User: Here is the target, a DUF2267 domain-containing protein from Candidatus Saccharibacteria: MFEITDEFLKQAGFGSLPADKKEQMREDVANSVQDKITRKLLLAVGEAKLDEFMKLLDGDDVSAVLNWCANNGVNLTEIVQTSMNETMIELQKLYNDALNMMRG

And here is the starting minibinder: MSERARELLREFVERNRRLLEDARRSVVEAVRSSPEPEEILGDYIRAALNLGRIADAIAEAFASGDEEALRAAMEGYDELLREKIREVRRRLR

Predicted starting complex, target first:
């Protein structure tokens, strides 16, 4: 559904990490994005259709999920893009906070 | 929101505020004494990101009035924060 690329990490300020630390960062960032996607999906789907949607997710069929979202007015592409952007902003703030912490 | 949940949140914020201040001082000291400061800063930022995820779960549990979920999320936050403080302090010894 989404990928945390080296370009994403560089843009957030983490291009210089050693390879093992970069992969740890990639995993943690991906988990953060996934949390945001899940929350936005649950809100967009709504309580009335939530049971139907959860059964679809259990099936692990990405095409079925995409089709369901399109048919039910859930803009999955926008949810993913928004979640990625919010995480990028969060990471940039954390990086800047760390730099400021070093100055004090 | 229950009075008990508000009291739990107030106590949580107060104790973690002091721990976070101490942790930040330890991180600065570790970074300044390390030949590889980027790794320590990266570990700090990853910890902050993960603590933020748990803080979101705390806010959701508080808003929904789910006291069991609130306590569990607060325990997870405390455990992670203390683990990261121990890691930083080991580098200083």
């Amino acid at each position: 559904m989404f990928e945390i690329t080296d370009e994403f990490l560089k843009q957030a300020g983490f291009g210089s990490l050693p390879a093992d630390k970069k992969e740890q960062m990639r995993e943690d960032v991906a988990n953060s994005v996934q949390d945001k996607i899940t929350r936005k999906l649950l809100l967009a789907v709504g309580e009335a259709k939530l049971d139907e949607f959860m059964k679809l997710l259990d099936g692990d069929d990405v095409s079925a999920v995409l089709n369901w979202c399109a048919n039910n007015g859930v803009n999955l592409t926008e949810i993913v893009q928004t979640s990625m952007n919010e995480t990028m902003i969060e990471l940039q703030k954390l990086y800047n906070d760390a730099l400021n912490m070093m100055r004090g | 929101m229950s009075e008990r949940a508000r009291e739990l949140l107030r106590e949580f914020v107060e104790r973690n505020r002091r721990l976070l201040e101490d942790a930040r001082r330890s991180v600065v000291e570790a970074v300044r004494s390390s030949p590889e400061p980027e790794e320590i800063l990266g570990d700090y930022i990853r910890a902050a990101l993960n603590l933020g995820r748990i803080a979101d779960a705390i806010a959701e549990a508080f808003a929904s009035g789910d006291e069991e979920a609130l306590r569990a999320a607060m325990e997870g936050y405390d455990e992670l924060l203390r683990e990261k403080i121990r890691e930083v302090r080991r580098r200083l010894r």

Where do they meet?

Advisor: The binder's first helix lies against target Met101 and Met102. Its second helix covers a hydrophobic patch around target Leu91, Leu94 and Ala98, flanked by charged target residues Lys21, Asp28, Asp35 and Arg39. All structures and binding effects here are computed, not measured.

User: What does V28R/E60Y do to the binder?

Advisor: Predicted binding is about unchanged. Binder position 28 goes from nestling against target Met101 and Met102 to grazing Met101 and Gly104, and position 60 trades its salt bridge with target Arg39 for contact with Leu42. New polar bonds from binder Arg24 and Tyr44 to target Asp97 may compensate. The starting design remains the template for further replacements.

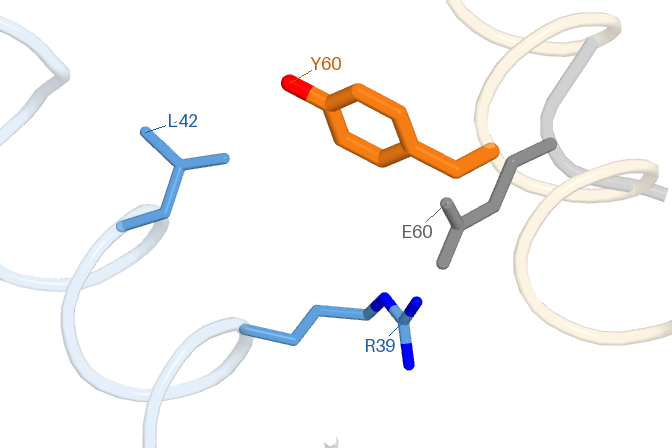
E60Y beside target Arg39 and Leu42, with the old side chain gray, the new one orange and target residues blue. Each close-up shows one of several predicted models, with close polar atoms joined by dashes; the text counts only contacts that most of the models share.

User: And G42A/E60D?

Advisor: This design is predicted to bind better and becomes the template. Binder Gly42 only brushes target Leu17 and Met25, whereas alanine rests on Leu17 and generally favors a helix. The shorter Asp60 keeps the salt bridge to target Arg39. Either replacement could be responsible.

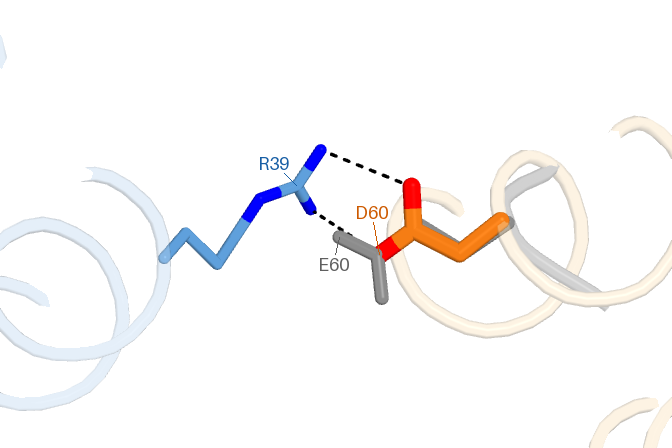
E60D with target Arg39.

User: What about A47V/A48M?

Advisor: Predicted affinity hardly moves, so the template stays. Binder position 47 makes no lasting target contact either way, and Met48 meets target Leu94 just as alanine does. The extra bulk finds no new partner.

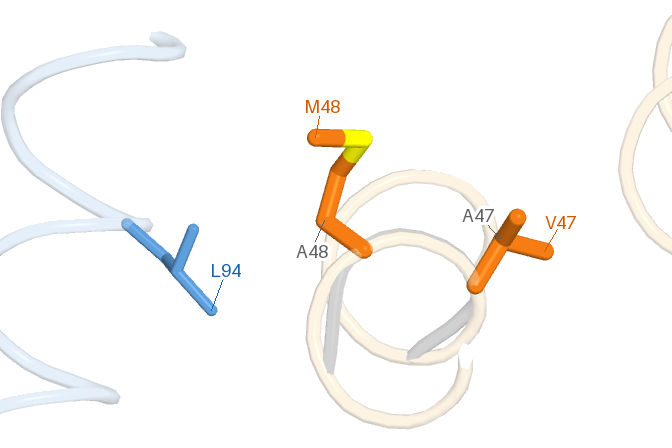
A48M and A47V with target Leu94.

User: How does V28L/A61S fare?

Advisor: It is a predicted loss. Binder Leu28 keeps target Met101 but loses Met102. Binder Arg32 also lets go of Met102, although Leu41 gains contact there. Since position 61 has no steady target partner, the longer leucine disturbing this patch is the likelier cause.

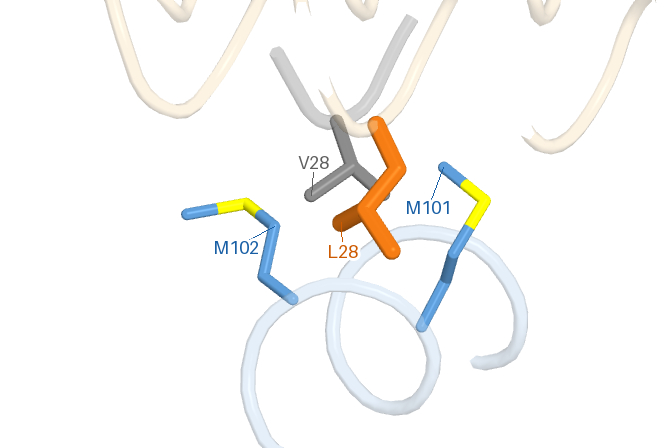
V28L with target Met101 and Met102.

User: What happens with Y44F/R46D?

Advisor: Predicted binding is much weaker. Binder Arg46 hydrogen-bonds to target Gln24, lies along Met25 and forms a salt bridge with Asp28. Aspartate gives up those interactions and puts a negative charge beside Asp28. Binder Phe44 still covers target Ala98 and Met101, so position 46 probably matters more.

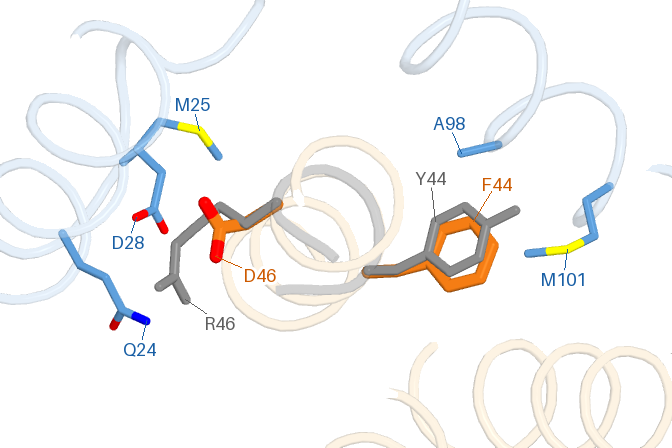
R46D and Y44F with target Gln24, Met25, Asp28, Ala98 and Met101.

User: And A42P/L49F?

Advisor: This design is far inferior by the score, with no reliable binding arrangement. In the template, binder Ala42 touches target Leu17, and Leu49 fits among target residues including Val29, Leu91 and Leu94. Proline could distort the helix, and phenylalanine could crowd that pocket.

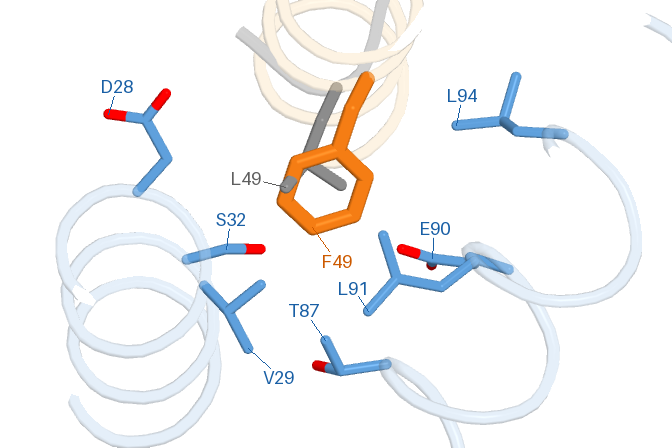
L49F amid target Asp28, Val29, Ser32, Leu91 and Leu94.

User: What does R24V/Y44F give?

Advisor: Predicted affinity decreases. Both binder positions still touch target Met101, but position 44 loses target Ala98, and binder Arg32 no longer lies against Met102. This end may fit more loosely, though neither replacement can be singled out.

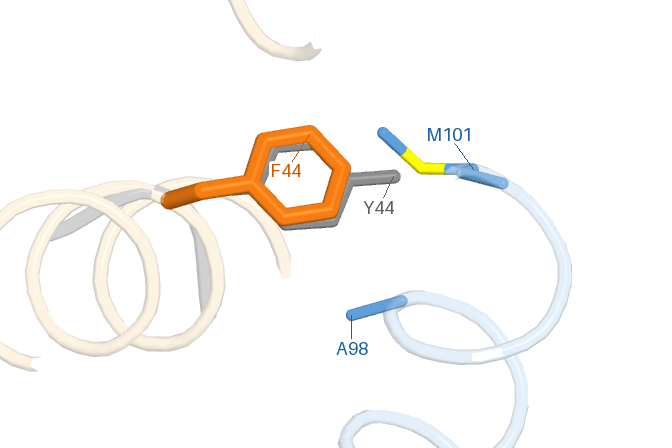
Y44F with target Ala98 and Met101.

User: How about E38M/A57E?

Advisor: The prediction is essentially level, and the template is kept. Binder Glu38 merely skims target Leu17, while methionine reaches target Tyr95. Position 57 has no stable contact before or after. The added hydrophobic contact brings no evident benefit in this pairing.

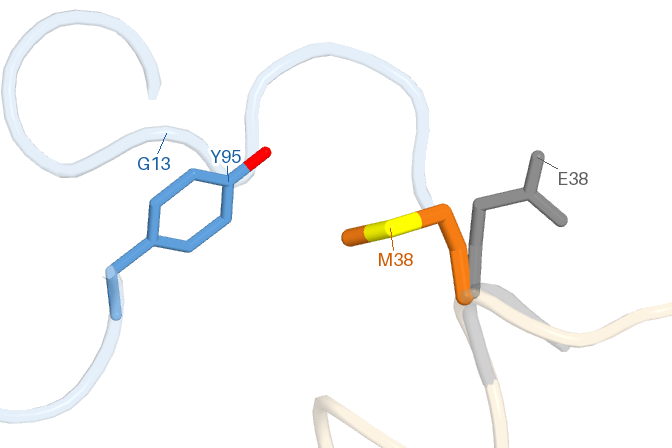
E38M with target Gly13 and Tyr95.

User: What comes of A42P/Y44F?

Advisor: A large predicted loss, with no dependable placement on the target. The template's contacts from binder Ala42 to target Leu17, and from Tyr44 to Ala98 and Met101, have no counterpart to compare. Other Phe44 designs still dock, while neither Pro42 design does so convincingly. That points to proline, which lacks the backbone NH used in helical hydrogen bonding.

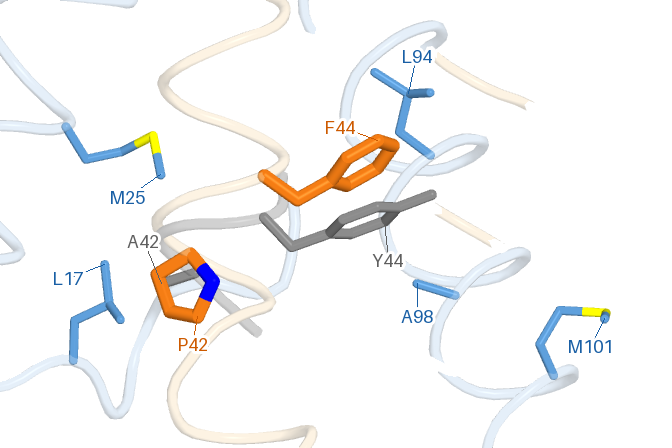
A42P and Y44F with target Leu17, Met25, Leu94, Ala98 and Met101.

User: And R32L/N50H?

Advisor: It is predicted to bind worse. Binder Arg32 lies against target Met102 and hydrogen-bonds to its backbone, while Asn50 hydrogen-bonds to target Asp28. Neither new side chain holds on to the target, so either loss could contribute.

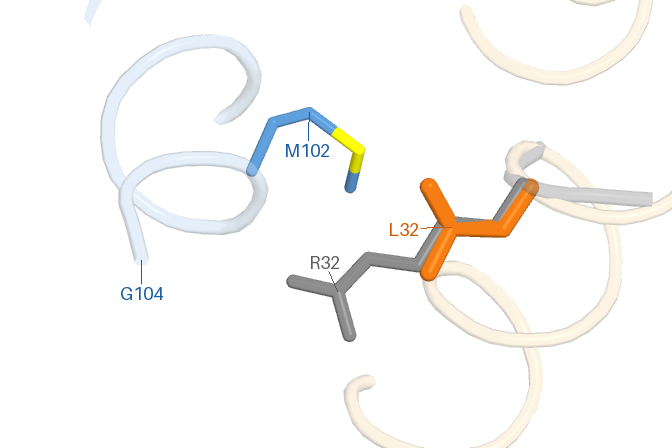
R32L with target Met102 and Gly104.

User: What about A30L/I40V?

Advisor: Predicted binding is stronger, making this the new template. Neither binder position steadily touches the target, before or after, and the only new contact places binder Asp56 near the like-charged target Glu90. The contacts do not explain the gain; altered packing within the binder is one possibility.

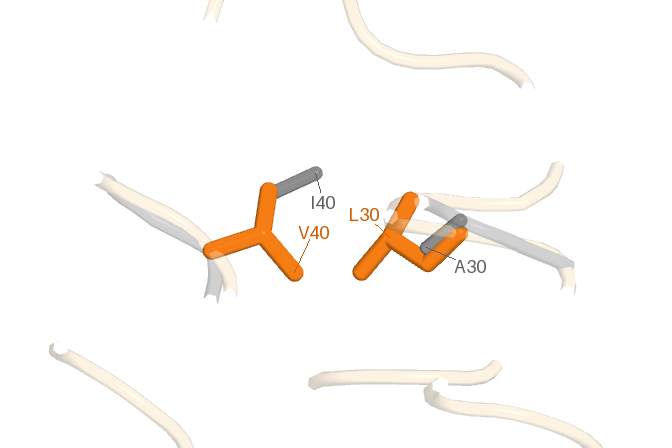
A30L and I40V, with no target residue close enough to be drawn.

User: How does R46Q/R53L do?

Advisor: Predicted affinity decreases sharply. Binder Gln46 still hydrogen-bonds to the backbone of target Gln24, but offers Asp28 only a hydrogen bond in place of a salt bridge. Binder Arg53 runs along target Asn31 and Ser32 and pairs with Asp35, whereas leucine merely touches Asp35. Binder Asn50 also loses its bond to Asp28. This acidic stretch apparently favors positive partners.

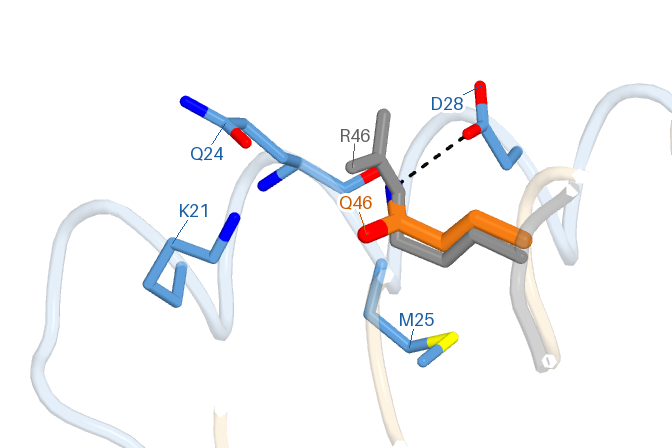
R46Q with target Lys21, Gln24, Met25 and Asp28.

User: And V31I/R53V?

Advisor: The design is inferior by the score. Binder Ile31 meets target Met102 as valine does. Binder Val53 touches target Ser32 and Asp35 but cannot form arginine's salt bridge, and binder Asp56 now sits near Asp35. That poorer charge balance may explain the result.

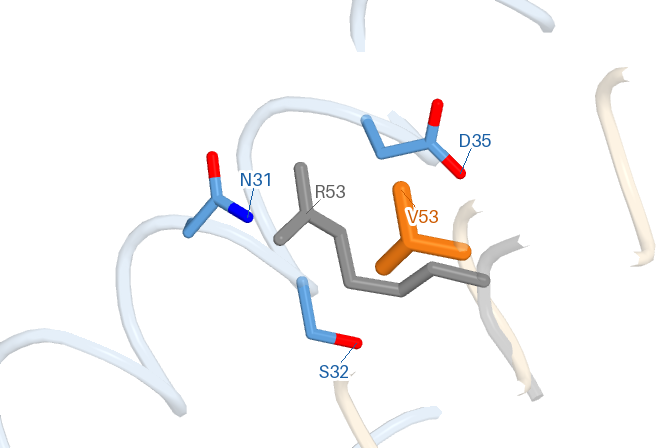
R53V with target Asn31, Ser32 and Asp35.

User: What is the effect of E38D/R46E?

Advisor: It is predicted to bind worse. Binder position 38 stays at the fringe, near target Leu17. Binder Glu46 retains contact with target Gln24 and Met25, including a hydrogen bond to Gln24, but faces Asp28 with a like charge. Repulsion there plausibly outweighs a new salt bridge from binder Asp56 to target Arg39.

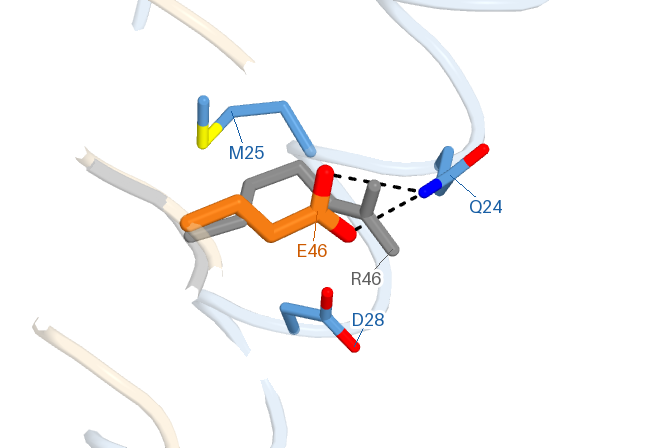
R46E with target Gln24, Met25 and Asp28.

User: What about A48F/D60E?

Advisor: The result is a predicted loss. Binder position 48 still touches target Leu94, and position 60 still pairs with target Arg39, so the contacts reveal no cause. The ring may fit poorly, or the shorter acid may be preferable, which would agree with the earlier predicted gain from G42A/E60D.

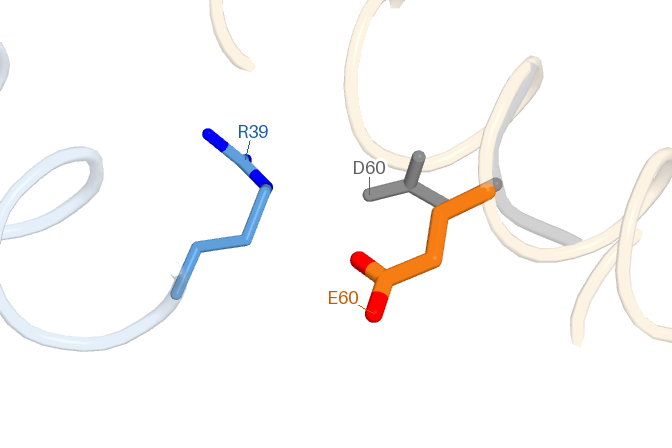
D60E with target Arg39.

User: And Y44M/R46Y?

Advisor: Predicted binding is far weaker, and no trustworthy complex emerges. The design removes both the binder's ring over target Ala98 and Met101 and its positive charge beside target Asp28. Every design lacking Arg46 scores lower, though each carries a second replacement.

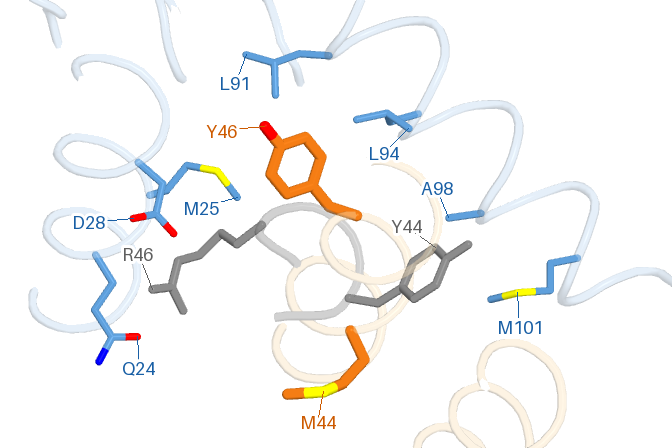
R46Y and Y44M laid onto the template's pose, with target Gln24, Met25, Asp28, Leu94, Ala98 and Met101.

User: How does L41F/R53H fare?

Advisor: Predicted affinity decreases. Binder Phe41 settles against target Ala98, Leu99 and Met102, a patch leucine scarcely reaches. However, the shorter, mostly neutral His53 hydrogen-bonds to target Ser32 and loses the salt bridge to Asp35. As with leucine and valine there, the missing charge pair is a likely cost.

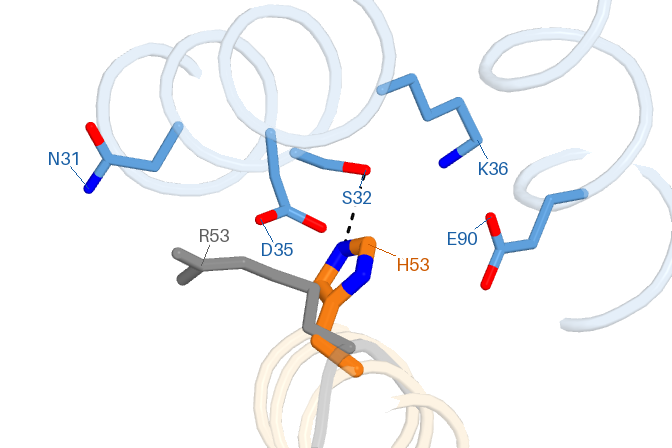
R53H with target Asn31, Ser32, Asp35, Lys36 and Glu90.

User: Which design comes out best overall?

Advisor: The one carrying A30L/I40V/G42A/E60D, which is predicted to bind far better than the start and has a confidently modelled interface: MSERARELLREFVERNRRLLEDARRSVVELVRSSPEPEEVLADYIRAALNLGRIADAIADAFASGDEEALRAAMEGYDELLREKIREVRRRLR

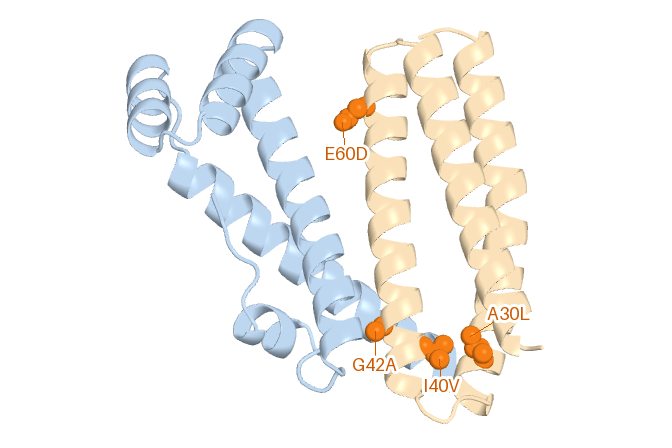
The final complex, with the target pale blue, the binder pale orange and side chains that differ from the start as orange spheres.

User: So what does this target want from a binder?

Advisor: The predictions favor a hydrophobic center bordered by matched charges, though paired replacements leave individual contributions uncertain. Binder Ile45 and Leu49 supply aliphatic packing around target Leu94, with a small Ala48 sufficient alongside. Binder Tyr44, Val28 and Val31 cover the patch formed by target Ala98, Met101 and Met102.

The clearest preference is for long, positive side chains at binder positions 46 and 53, facing target Asp28 and Asp35. Binder Arg32 and Asn50 add hydrogen bonds, while Asp43 and Asp60 pair with target Lys21 and Arg39. The best design also has Ala42 against target Leu17, and Leu30 and Val40 away from the interface.

The predictions argue against proline at binder position 42, acidic or neutral residues at 46, and losing arginine at 53. Added bulk at 28, 48 or 49 brings no predicted gain in the pairings tried.